# Shaping a nanobody interface against a RovC-like DNA-binding domain

The target was an alphaproteobacterial protein annotated as containing a DNA-binding domain like that of RovC, a transcription factor associated with type VI secretion. The site was a largely helical surface that mixed hydrophobic and charged side chains and ran into a loop near the C terminus.

Target sequence, which may be one domain of the protein: MGHSTPQFLDEPPQGQKLTSYDREHMTLYLRLLDADRDGADWREAVQILFGLNPDLDPEKCRQIHHTHLARAKWMTEHGYRELLRKDKSH

Starting nanobody (VHH): DVQLVESGGGLVQPGGSLRLSCAASGFTINDAIMGWFRQAPGKEREFIGAILVRINHIYYEVSEKGRFTISRDNSKNTLYLQMNSLRPEDTAVYYCAAFPALGNYPHDPYWGQGTLVTVSS

Backbone model:
């Protein structure tokens, strides 16, 4: 990742498989998990991690935070094992 | 180039201990999800556990019952697997795997070539 914040969707693509979106936003997912562990308020998280102003459109900002954090948590339960296990040469 | 080199395998008697190392180059392990797998002869590859290095969050496969411990040393860019109370059924080739989560890397995981652990009387 040589870029500043990559473009994000209102909601990460859903499904039982990792997507290119997930791989491109792994830094964001890790930071969301870190903030959640520390008990950060969703408004603070969306300002810092997404560069959004929650006062302008709080419902949209809440949606963006909620869906990305949920996807990040899914990654910790399913995605990381899948990331590491994908080896076709064995 | 990304490389993972496992070491520390060998012949050990039942009840013994070994520490495996996985030296990483071409990326910083703090930017990665890292893990250990093993494959015994005639069996499918088995997940042992993984670490989200940046947040120091470690997941173990439940069947290990605390005999194995994952750790790392960021200053040496190295992942470890401490194995205690070894049994003959722990005989396997042990593999280190990595997914660099930050930076401009391929979307496939990297694997080492493995290090053989033999537990025998």

Residues are numbered sequentially along each chain, without an antibody numbering scheme. All structures and binding effects described here were computed, and none was measured.

In the starting model, the nanobody used both its complementarity-determining regions (CDRs) and its framework to cover target Y80, R81, L83 and L84, while CDR3 also reached target M26 and T27. Each round made one replacement in the current lead, the best design up to that point, and was judged against it.

## The CDR3 and CDR2 loops

Round 1 tested F99R in CDR3, where the phenylalanine rested against target L83. The variant ranked lower than the starting design and could not be placed on the target with confidence. A charged group was probably a poor substitute for a nonpolar ring beside a leucine.

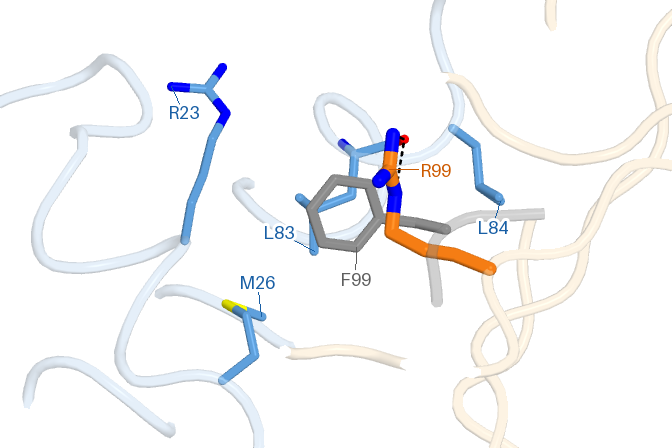
F99R is shown with target R23, M26, L83 and L84, with the old side chain in gray, the new one in orange and target residues in blue. The close-ups each come from a single predicted structure, whose polar contacts are dashed; the text goes by what most predictions agree on, which may be fewer bonds.

Round 2 exchanged the same ring beside target L83 for an aliphatic side chain, F99L. Predicted affinity was lower, and the binding geometry was again uncertain. Taken together, the two replacements suggested that hydrophobicity alone was insufficient, and that the size or flat shape of phenylalanine mattered.

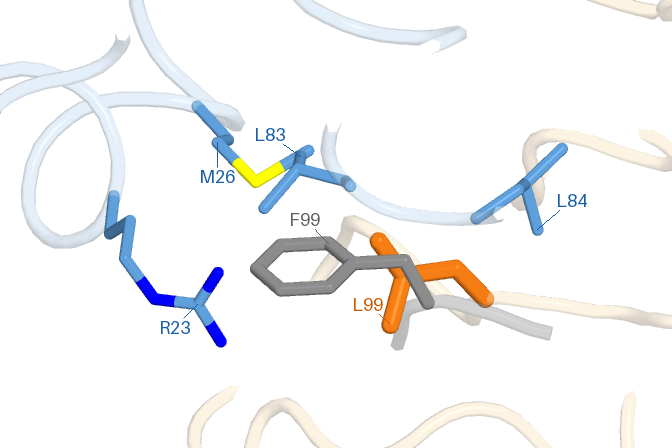
F99L is shown with target R23, M26, L83 and L84.

Round 3 made H57Y in CDR2, replacing a histidine that had no consistent partner on the target. This design was predicted to bind worse. No reliable arrangement of the complex emerged, so crowding by the larger ring remained only a possible cause.

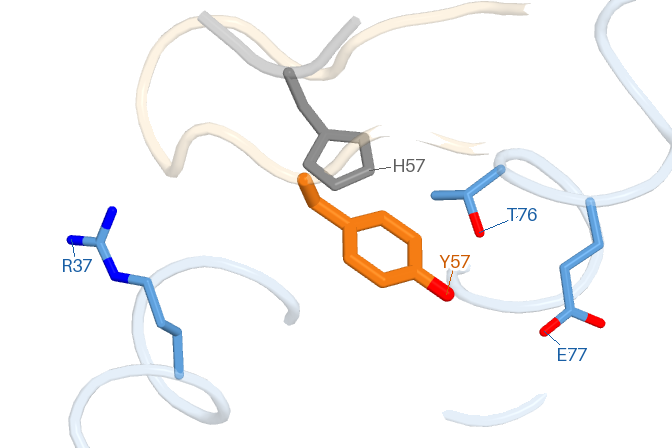
H57Y is shown with target R37, T76 and E77.

In round 4, G103E added an acidic side chain at a CDR3 glycine that made no regular contact with the target. Computed binding went down, and the model did not settle on a trustworthy placement. Glycine permits backbone shapes that most residues resist, so the replacement may have disturbed the loop.

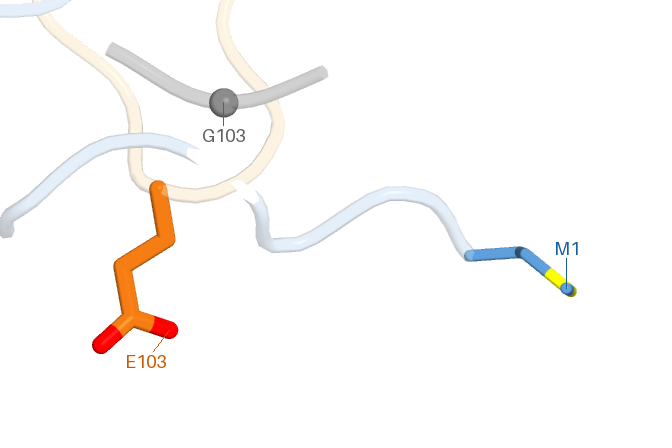
G103E is shown with target M1.

Round 5 tried G103M at the same unengaged glycine. It scored below the starting design, which remained the current lead, and its position on the target was unresolved. Since methionine is neutral, a long, flexible side chain seemed a likelier shared problem than charge.

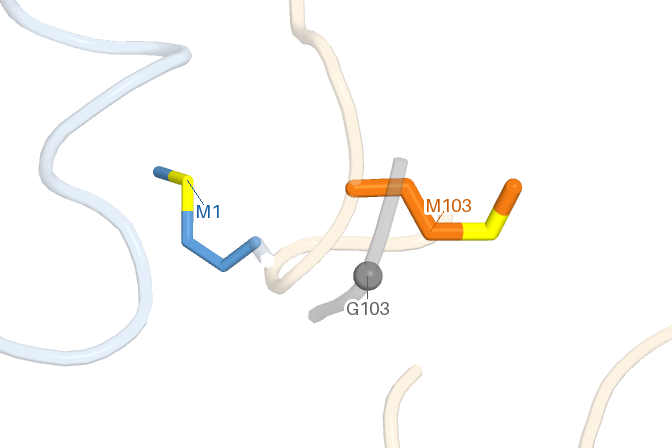
G103M is overlaid on the earlier design's pose, with target M1 drawn.

Round 6 returned to the CDR2 histidine, still without a stable target contact, and made H57N. The variant ranked higher and became the current lead. Binder N57 lay against target T76 and formed a hydrogen bond with target Y80. Its compact amide apparently had suitable reach for a polar interaction that histidine had not supplied.

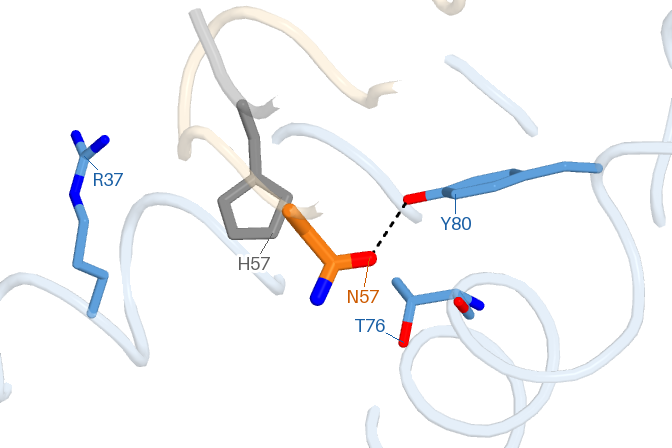
H57N is shown with target R37, T76 and Y80.

Round 7 applied the same exchange in CDR3, H107N, to another histidine lacking a steady partner. Predicted affinity was about the same, and the replacement was not kept. The asparagine only grazed target R23, while binder A101 gained a contact with target L30. These small adjustments appeared to bring little net benefit.

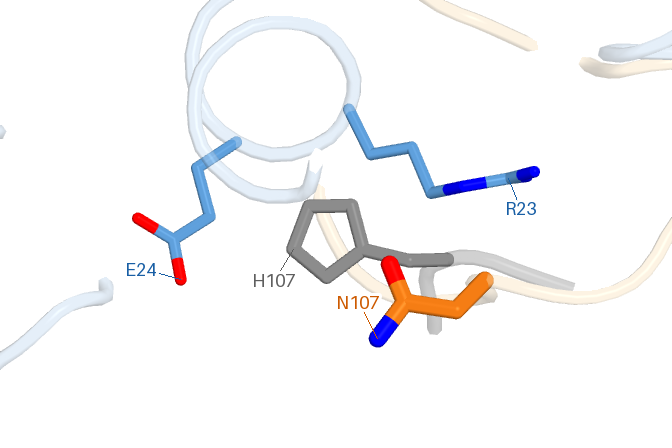
H107N is shown with target R23 and E24.

## The hydrophobic patch around target L84

Round 8 tested I33M in CDR1. In the current lead, the isoleucine sat among target M26, M75, Y80, L83 and L84. Computed binding went down sharply, leaving no dependable model of the complex. Methionine is nonpolar too, but its longer, unbranched chain probably fitted this cluster less well.

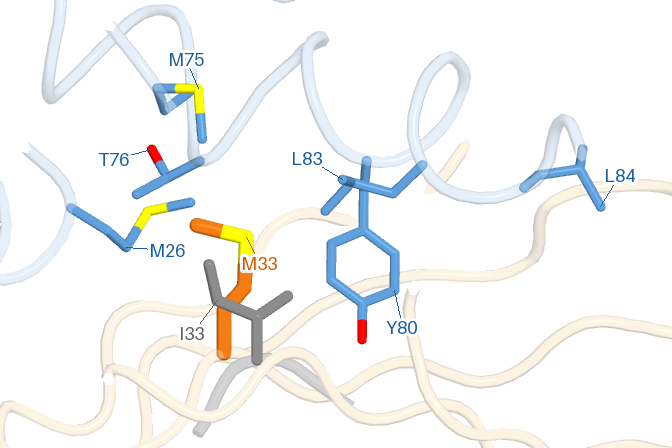
I33M is shown with target M26, M75, Y80, L83 and L84.

Round 9 replaced the isoleucine in that cluster with its isomer, I33L. The variant scored far below the current lead and had no well-defined binding mode. Leucine has essentially the same volume but branches one carbon farther from the backbone, which pointed to a strict requirement for shape.

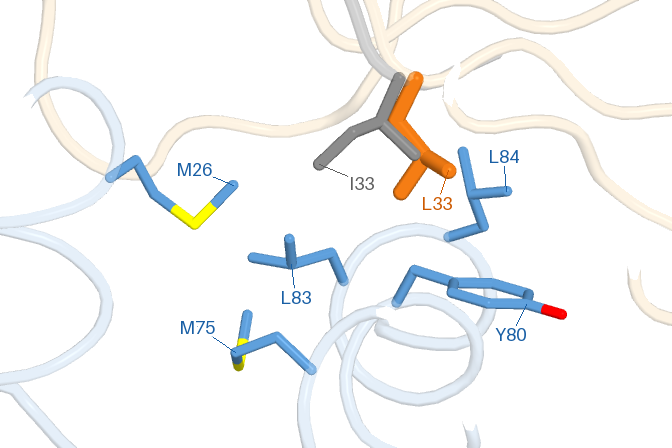
I33L is shown with target M26, M75, Y80, L83 and L84.

Round 10 put a carboxylate among the same target residues with I33D. Predicted affinity was far lower, and the nanobody's placement was uncertain. Aspartate would both remove nonpolar surface and bring a charge into surroundings ill suited to it. Binder I33 was retained.

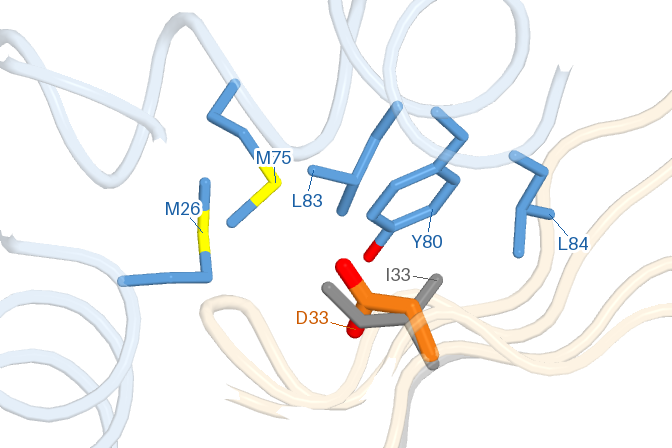
I33D is overlaid on the earlier design's pose, with target M26, M75, Y80, L83 and L84 drawn.

Round 11 made A98P near the base of CDR3, where alanine only brushed target L84. The design ranked far lower and was set aside, with no credible bound orientation. So light a contact hardly explained the loss. Proline lacks a backbone amide hydrogen and may have distorted the segment carrying binder A97 and F99.

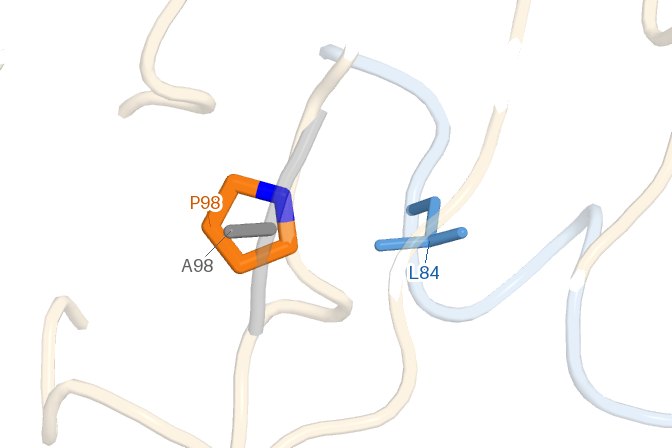
A98P is overlaid on the earlier design's pose, with target L84 drawn.

## CDR3 from its middle to its base

Round 12 introduced G103P at a glycine that by then lightly touched target T27. This variant was predicted to bind better and became the current lead. Proline's contact with target T27 was similarly faint, but binder H107 now rested on target R23, while binder R54 lost a salt bridge to target D34. Proline may have held the loop in a useful shape, a restraint that glutamate and methionine could not offer.

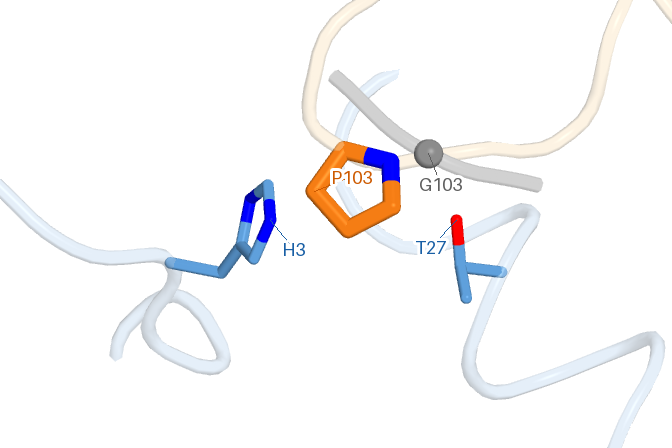
G103P is shown with target H3 and T27.

Round 13 reversed a charge with D108R, at a CDR3 position with no persistent target contact. Computed binding went up, and the replacement was carried forward. Arginine found no steady partner either, so direct contacts did not explain the gain. A longer-range electrostatic effect, perhaps involving target D87, was one possibility.

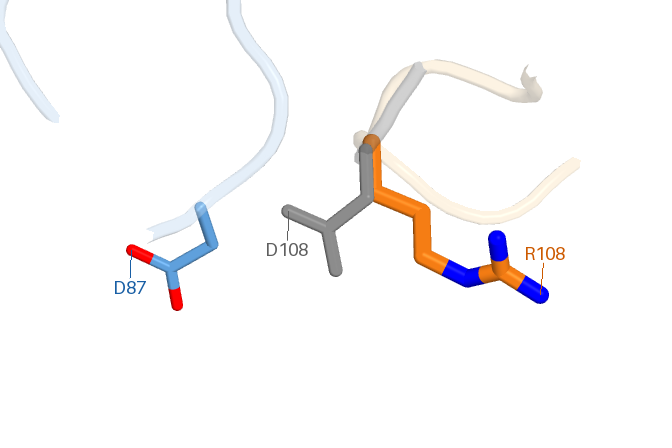
D108R is shown with target D87.

In round 14, A97I enlarged a CDR3 alanine that lay against target L84. The variant scored far below the current lead and was dropped. Isoleucine still met target L84, but binder framework residue W111 lost its contact with target R85. The added bulk probably interfered with a close fit that a methyl group had allowed.

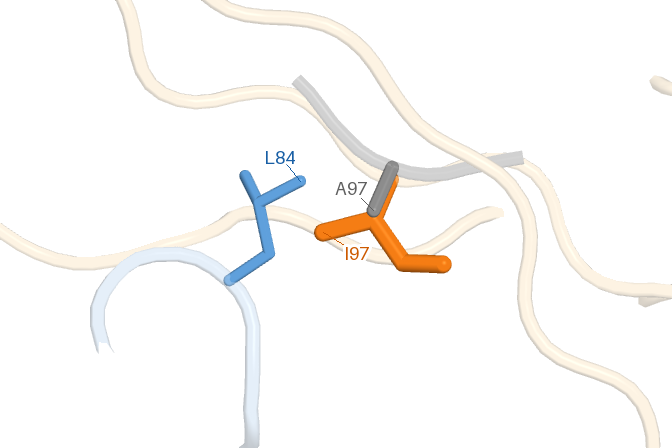
A97I is shown with target L84.

## CDR2 and CDR3 along the target helices

Round 15 made Y59R in CDR2, where the tyrosine leaned on target Y80. Predicted affinity was higher, making this design the current lead. Binder R59 preserved the contact with target Y80 and added a salt bridge to target E77. Arginine likely suited the position because its long side chain could lie along an aromatic ring while presenting a positive charge to the nearby carboxylate.

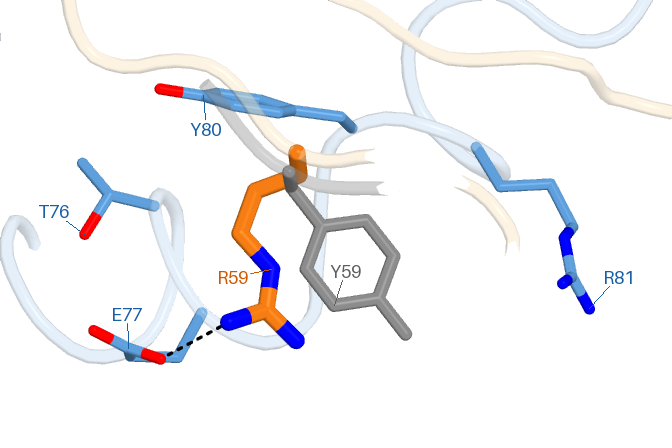
Y59R is shown with target T76, E77, Y80 and R81.

Round 16 tested A101M in CDR3. The alanine touched target M26 and L30 and made a backbone hydrogen bond to target T27. Computed binding was essentially unchanged, so alanine stayed. Methionine kept those interactions, while binder R54 gained contact with target L30 and binder N57 gained a backbone hydrogen bond to target Y80. However, binder I33 lost target M26 and L83, and binder F99 lost target R23. The gains and losses appeared to cancel.

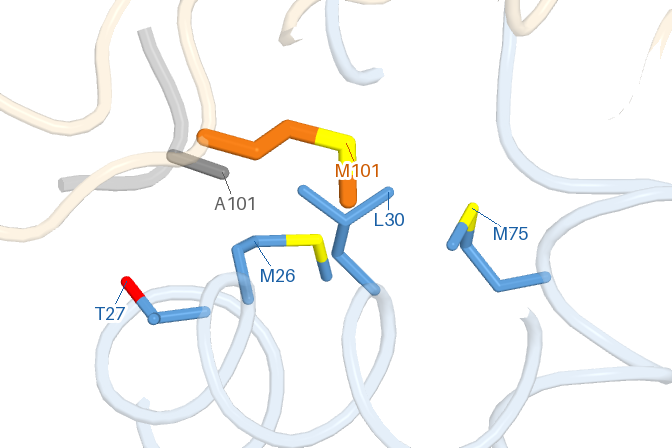
A101M is shown with target M26, T27, L30 and M75.

Round 17 made H107R. In the current lead, this histidine lay against target R23 and E24 and hydrogen-bonded to the backbone of target R23. The variant ranked about level and was not adopted. Arginine still touched both residues but lacked the hydrogen bond. Binder F99 also lost contact with target R23, and binder L102 lost its backbone hydrogen bond to target T27. Attraction to target E24 might have compensated, although no salt bridge was modelled.

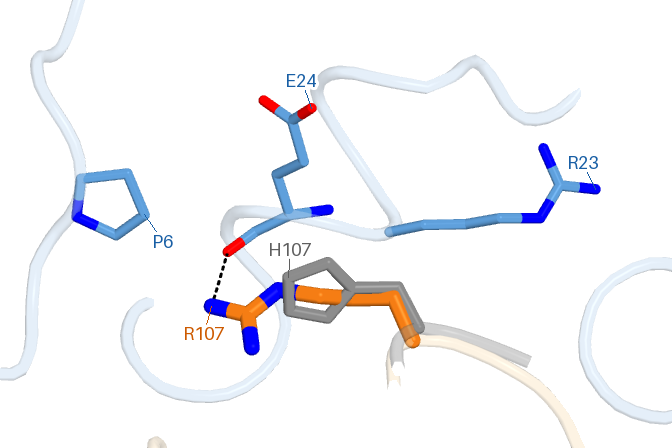
H107R is shown with target P6, R23 and E24.

Round 18 tested N57Y, replacing the CDR2 amide that hydrogen-bonded to target Y80. The design was predicted to bind far worse, and asparagine was kept. Tyrosine met target T76 and formed a hydrogen bond with target E77, but the bond to target Y80 disappeared, as did the packing of binder L52 against that ring. The bulkier residue probably disrupted the fit of CDR2 around target Y80, consistent with the lower rank of tyrosine in round 3.

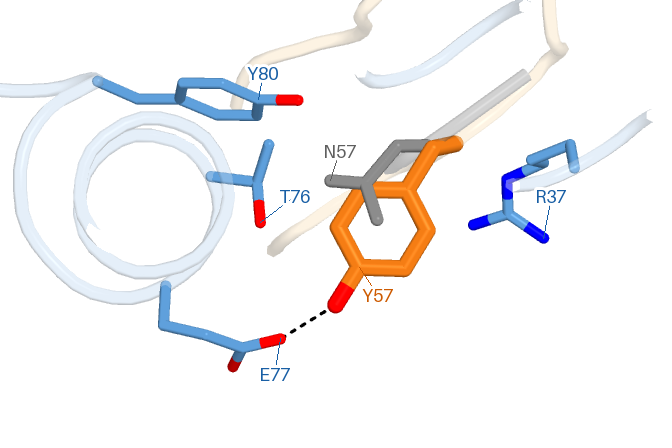
N57Y is shown with target R37, T76, E77 and Y80.

## The interface as a whole

The best design was the lead established in round 15, carrying H57N/Y59R/G103P/D108R. It ranked far higher than the starting nanobody, and its interface was modelled with confidence.

Final sequence: DVQLVESGGGLVQPGGSLRLSCAASGFTINDAIMGWFRQAPGKEREFIGAILVRINNIRYEVSEKGRFTISRDNSKNTLYLQMNSLRPEDTAVYYCAAFPALPNYPHRPYWGQGTLVTVSS

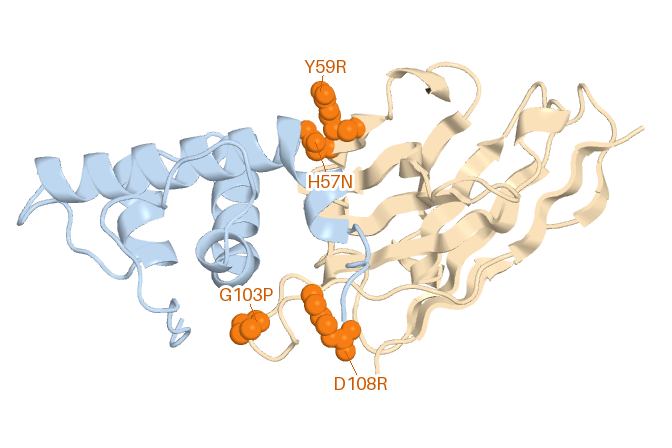
The final complex is shown with the target in pale blue, the binder in pale orange and the side chains that differ from the start as orange spheres.

The predictions favored a closely fitted nonpolar center over target M26, Y80, L83 and L84. On the binder, this meant β-branched isoleucine at 33, small alanine at 97 and aromatic phenylalanine at 99. Binder framework residues F37, F47 and W111 extended the interface across target R81 and L84 to K86, although they were never varied.

Around that center, the preferred CDR2 had a short amide at 57 to hydrogen-bond with target Y80 and an arginine at 59 to pair with target E77. In CDR3, the predictions favored proline at 103 and arginine over aspartate at 108, probably for indirect reasons. Binder positions 101 and 107 tolerated the replacements tried without a clear gain.

The changes to avoid in the binder, on this computed evidence, were charge or altered shape at 33 and 99, extra bulk at 97, proline at 98, tyrosine at 57 and long, flexible side chains at 103.